Biochemist: What surface does this minibinder cover on the bacterial nucleoid-associated protein E6H01_07650?

The target sequence is MRDLGKMMKQVQKLQQDVARLQEELKAERVEATAGGGVVRAIANGHGELQEITIDPSVVNSSDVGLLQDLVVAAVGEAQRLAKQKAEERMRGLTGGLPLPPGMI

The 90-residue starting binder is SIPLELMTPRQKRRMRRRIAAVRRRSPSALRFAIFLELLERIQRQARELRRNVANAPPSSDPRYEEQMAKIEGLIRRLARSLAELRRMAQ

Computed backbone of the complex, before any changes:
């Protein structure tokens, strides 16, 4: 170890940057729809479902399967987009997270 | 909660469609779960490293070399986790 004090400052900055990213992802909102908009889902950047909106026109007791399929489609797409966006943000962060080269 | 042998044909077809949908999304969902877990692991490893550095004895202490070896191991683990994160971000 050549300079633990300097390395620990870099580790502390890494922790702060990761924590900020985690909070930013949790606050982010990603929307997707299915059935031309009759089901709308919102997920956050962690892929957690936040909101779902269903148009009464697709609420039909004689075909619950249609509603279920639309919900799965909308939620799945919102979570897929959230994952894609989280990965994109992480690529920006990992490019700026230096670790002293002598530690590899 | 319905046993498979008690399901109607319609219920079985619906269950199979749901399973197929999960399988189509499984690689992406697994990668995302691994990504989120990796962030948590980096936080834990960084905390452990900082704690061991803060508690390191002075260079005159007989246990100094043992503690520095432990710290070096912690640095290597953190570096590996960061390398994994960078690979996933590509």
């Amino acid at each position: 170890m050549r300079d633990l004090g300097k390395m620990m400052k870099q580790v502390q900055k890494l922790q702060q940057d990761v924590a900020r990213l985690q909070e930013e992802l949790k606050a982010e909102r990603v929307e997707a729809t299915a059935g031309g908009g009759v089901v709308r889902a919102i997920a956050n950047g962690h892929g957690e479902l936040q909101e779902i909106t269903i148009d009464p026109s697709v609420v039909n007791s004689s075909d619950v399967g249609l509603l279920q399929d639309l919900v799965v489609a909308a939620v799945g797409e919102a979570q897929r987009l959230a994952k894609q966006k989280a990965e994109e943000r992480m690529r920006g962060l990992t490019g700026g997270l230096p670790l002293p080269p002598g530690m590899i | 909660s319905i046993p498979l042998e008690l399901m109607t044909p319609r219920q079985k077809r619906r269950m199979r469609r749901r399973i197929a949908a999960v399988r189509r999304r499984s690689p992406s969902a697994l990668r995302f779960a691994i990504f989120l877990e990796l962030l948590e692991r980096i936080q834990r490893q960084a905390r452990e490293l900082r704690r061991n550095v803060a508690n390191a004895p002075p260079s005159s202490d007989p246990r100094y070399e043992e503690q520095m070896a432990k710290i070096e191991g912690l640095i290597r683990r953190l570096a590996r986790s960061l390398a994994e994160l960078r690979r996933m971000a590509q």

Structural biologist: Its second and third helices cover a largely hydrophobic surface, edged with polar residues, formed mainly by the target's first and last helices and nearby loops. All structures and binding effects here are computed estimates, untested by experiment.

Biochemist: Let's call the best design so far the template. What does L36→R/M68→L do?

Structural biologist: The modelled interface improves, and this mutant becomes the template. On helix 2, L36 only grazes target H46, whereas arginine forms a salt bridge with target E48. Position 68 makes no steady contact either way, so the charge pair is the likelier cause, though it isn't isolated.

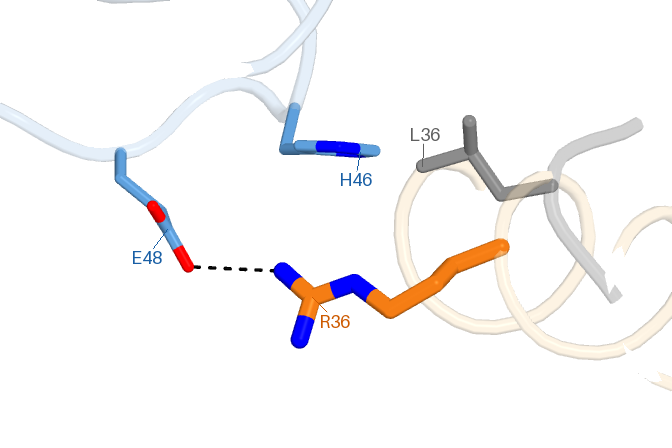
L36→R beside target H46 and E48, with the old side chain gray, the new one orange and target residues blue. These views use one predicted model apiece and draw its polar contacts as dashes; the text counts only contacts that most of the models share.

Biochemist: What about S1→A/L39→Q?

Structural biologist: Predicted binding is greatly reduced. Binder S1 hydrogen-bonds to the backbone of target G36, and L39 rests against target V18, L21 and Q22. The mutant has no reliable placement. Burying a polar amide there may be costly, but either substitution could contribute.

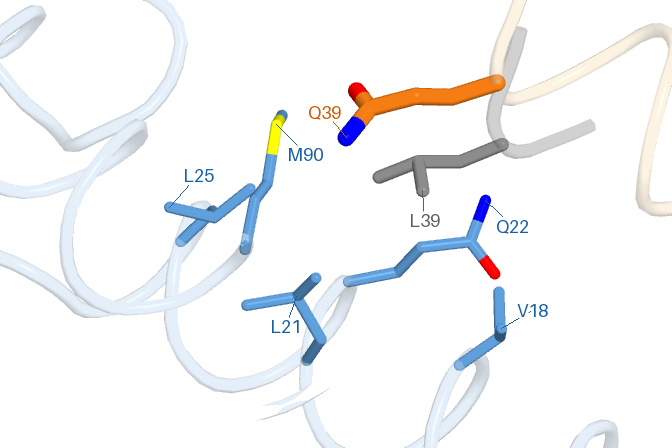
L39→Q overlaid on the template's pose, near target V18, L21 and Q22.

Biochemist: And F35→M/L68→M?

Structural biologist: That is expected to enhance affinity, and both are carried forward. F35 contacts target E87 and M90, while the more flexible methionine meets A86 and M90, perhaps fitting better. The restored M68, on helix 3, reaches target M1, so either could help.

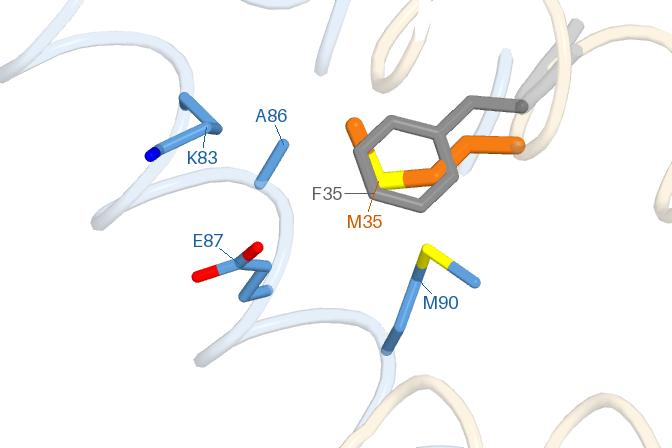
F35→M beside target A86, E87 and M90.

Biochemist: How does R18→Y/A46→V fare?

Structural biologist: It gives a large predicted loss. Position 18, on helix 1, has no steady contact before or after. A46 sits against target Q15; valine adds target V11, but binder Q43 loses its hydrogen bond to the Q15 backbone. The branched side chain may crowd the helices.

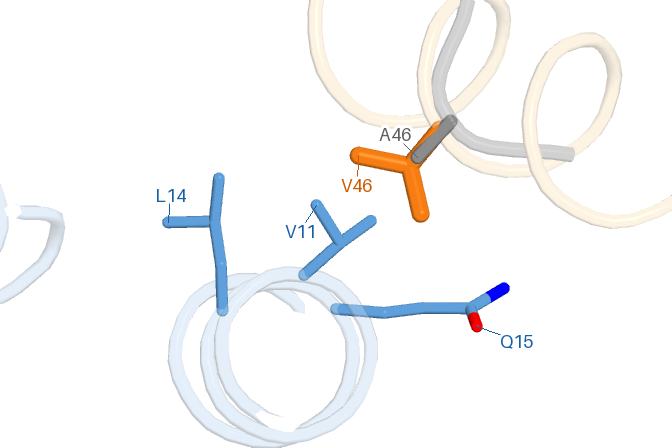
A46→V beside target V11, L14 and Q15.

Biochemist: What happens with R50→Y/L78→V?

Structural biologist: The modelled interface deteriorates sharply. R50 lies along target V11 and Q12 and hydrogen-bonds to Q15. Tyrosine touches target M8, V11 and Q15 without that bond. Meanwhile, shortening L78 trades target V11 for L97, so the blame can't be separated.

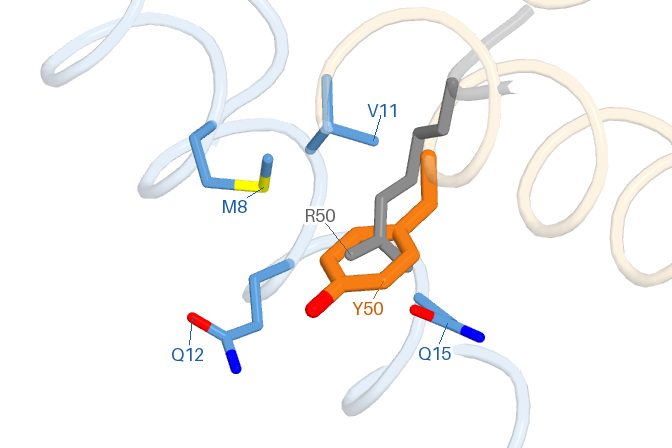
R50→Y beside target M8, V11, Q12 and Q15.

Biochemist: And E72→Q alone?

Structural biologist: Predicted binding is improved, making this the template. Both side chains contact target M1, so that contact doesn't explain it. Removing the charge may let helix 3 settle differently: binder L78, A79 and L82 gain contacts with target L14, L99 and P98, respectively, although L85 and R86 lose some packing.

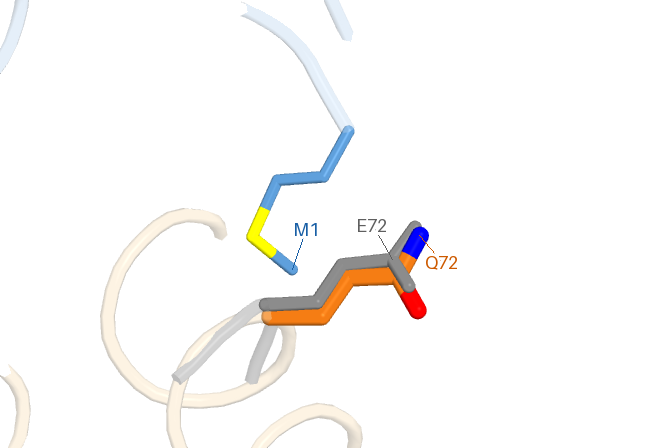
E72→Q beside target M1.

Biochemist: What does R76→Y/R80→V do?

Structural biologist: It is expected to reduce affinity. On helix 3, R76 leans on target I104 and R80 brushes it, while neither replacement holds a steady contact. Arginine's long chain may help reach the target's tail.

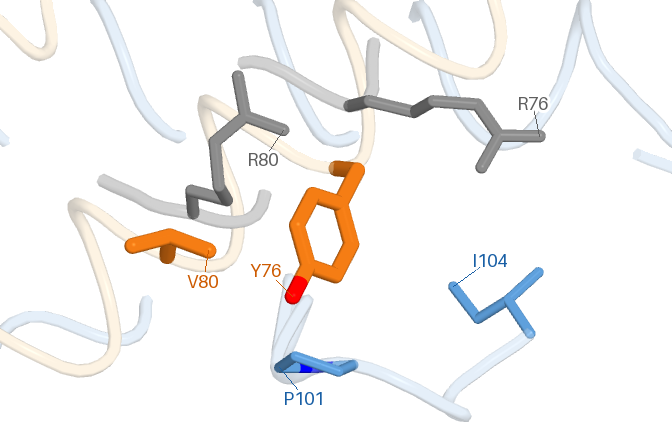
R76→Y/R80→V with target P101 and I104.

Biochemist: How about R50→I/V53→M?

Structural biologist: The predicted loss is large. Isoleucine keeps target V11 and Q12 but cannot hydrogen-bond to Q15, and binder Q43 loses its bond there too. Methionine extends position 53's reach from target M8 to L4 and M7, yet the extra hydrophobic contact apparently doesn't compensate.

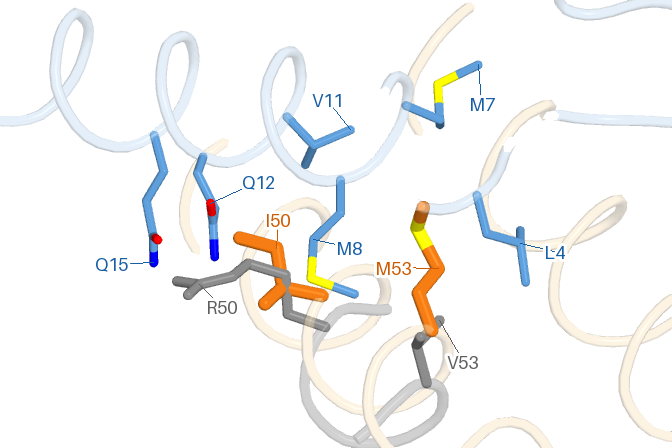
R50→I/V53→M with target L4, M7, M8, V11, Q12 and Q15.

Biochemist: And L39→T/E40→I?

Structural biologist: Predicted binding falls steeply, with no dependable bound arrangement. E40 only skims target Q22, so I suspect position 39 more: small, polar threonine probably can't replace leucine against target V18 and L21.

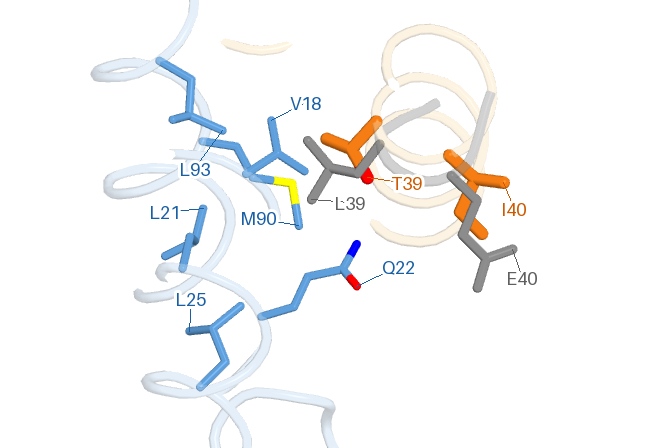
L39→T/E40→I with target V18, L21 and Q22.

Biochemist: What comes of S28→A/R80→L?

Structural biologist: The modelled interface deteriorates markedly. S28 lightly touches target Q79, R80 and K83, and alanine grazes only Q79. Binder position 80 loses its faint contact with target I104. Some helix 3 packing against the tail also disappears, but these contacts don't readily explain so large an effect.

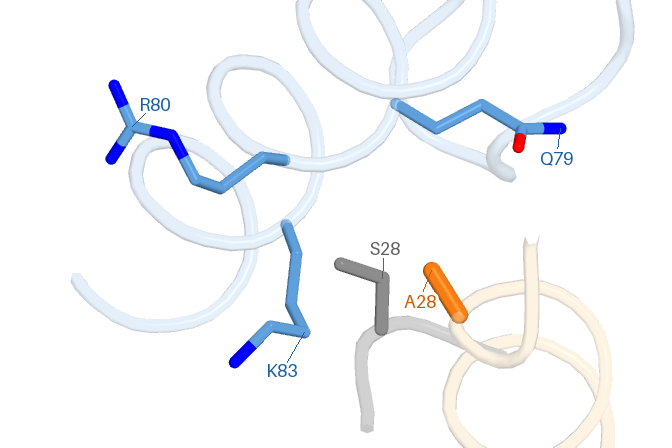
S28→A near target Q79, R80 and K83.

Biochemist: What about L82→S?

Structural biologist: This substitution is expected to reduce affinity greatly. L82 nestles among target L14, L97, P98 and L99, bridging the first helix and the tail. Serine scarcely reaches L97, which suggests that this site needs hydrophobic bulk.

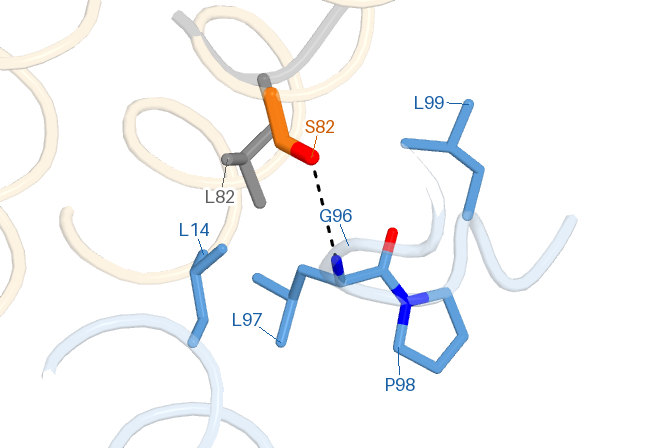
L82→S among target L14, L97, P98 and L99.

Biochemist: And R50→H/L85→Q?

Structural biologist: Predicted binding is much reduced. Histidine retains only target Q12, giving up M8, V11 and the Q15 hydrogen bond. Position 85 exchanges packing against target L97 for a hydrogen bond to the M90 backbone. Both substitutions sacrifice nonpolar contact, and either could matter.

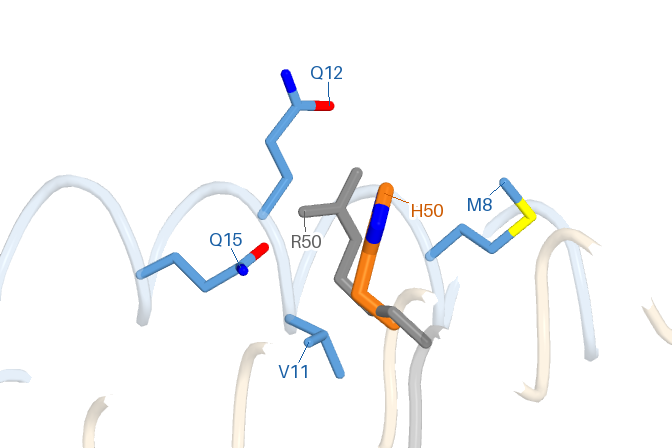
R50→H with target M8, V11, Q12 and Q15.

Biochemist: How does V53→A compare?

Structural biologist: It brings a predicted loss. Valine contacts target M8, and alanine touches both L4 and M8, so the local contacts offer little explanation. Binder I75 and L78 lose target L99, hinting at a wider shift.

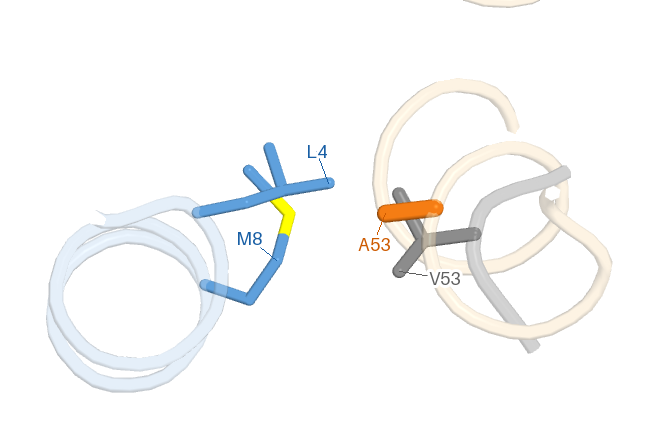
V53→A beside target L4 and M8.

Biochemist: What does R50→H/L82→I give?

Structural biologist: A large predicted loss. Here histidine keeps target M8 and the Q15 hydrogen bond but loses V11 and Q12. Isoleucine keeps target L14 and L99 but loses L97 and P98. Preserving hydrogen bonding and hydrophobicity seems insufficient without matching reach and shape.

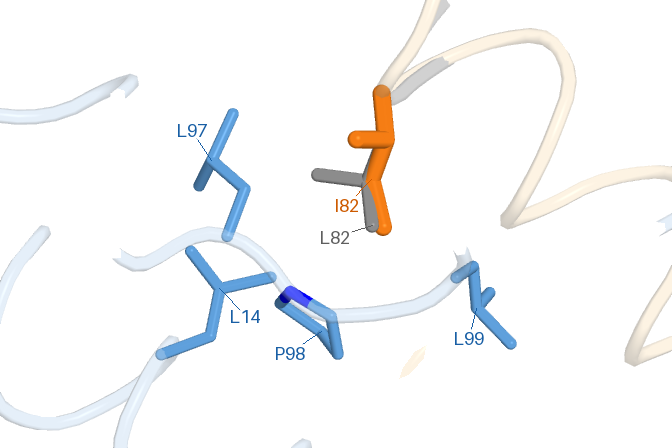
L82→I among target L14, L97, P98 and L99.

Biochemist: And A46→E?

Structural biologist: Expected affinity drops sharply, and no convincing complex emerges. Alanine fits closely against target Q15, probably leaving little room for a longer, charged side chain. Crowding would also fit the earlier valine mutant.

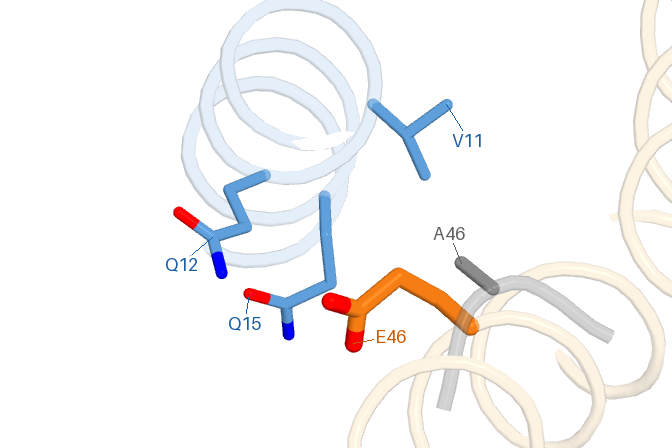
A46→E with target V11, Q12 and Q15.

Biochemist: What about L39→Y/L85→V?

Structural biologist: Predicted binding is far weaker, and the binder's placement is uncertain. Tyrosine may be too bulky for leucine's site at target V18, L21 and Q22, while valine may fall short of target L97. Neither explanation is isolated.

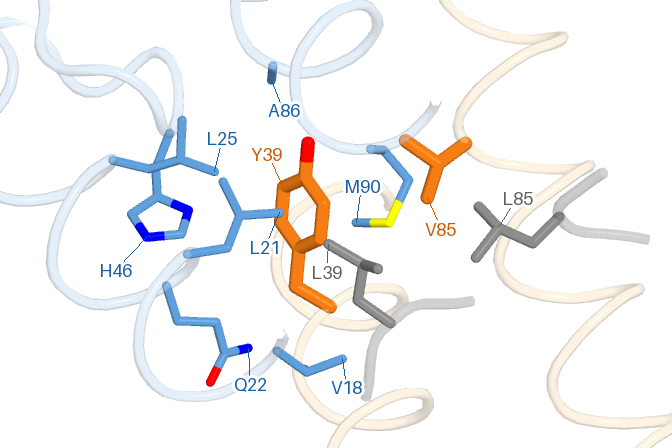
L39→Y/L85→V with target V18, L21, Q22 and M90.

Biochemist: Which design is best overall?

Structural biologist: The template carrying F35→M/L36→R/E72→Q, with position 68 back to methionine. Its predicted binding is greatly improved over the start, and its interface is modelled with confidence.

Its sequence is SIPLELMTPRQKRRMRRRIAAVRRRSPSALRFAIMRELLERIQRQARELRRNVANAPPSSDPRYEEQMAKIQGLIRRLARSLAELRRMAQ

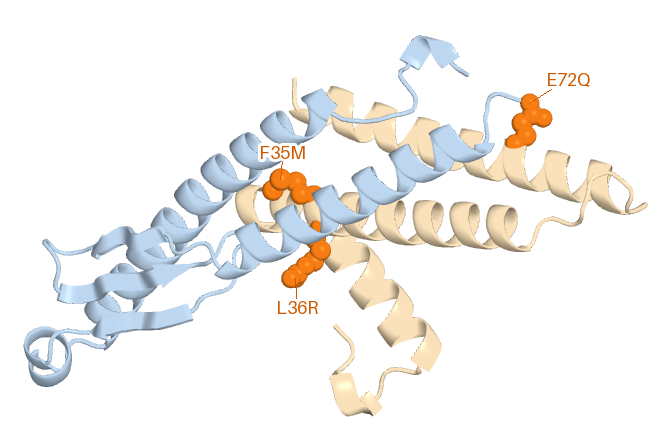
The final complex, with the target pale blue, the binder pale orange and F35→M/L36→R/E72→Q as orange spheres.

Biochemist: So what does this target want from a binder?

Structural biologist: The predictions favor a closely fitted hydrophobic face with polar partners at its edges. On binder helix 2, that means arginines at 31 and 36 for target E87 and E48, aromatic F32 against the target's G45–G47 loop, methionine at 35 and leucine at 39. Around target Q15, they favor hydrogen-bonding Q43, small A46 and long R50, which combines packing with a hydrogen bond. Binder V53 covers target M8.

On helix 3, they favor neutral glutamine over glutamate at 72, and hydrophobic I75, L78 and especially L82 between the target's first helix and tail. Binder R86 hydrogen-bonds to that tail's backbone.

Single substitutions argue against glutamate at 46, serine at 82 and alanine at 53. Replacing L39, R50 or R80 also looks unfavorable in the models, though that evidence always comes from paired substitutions.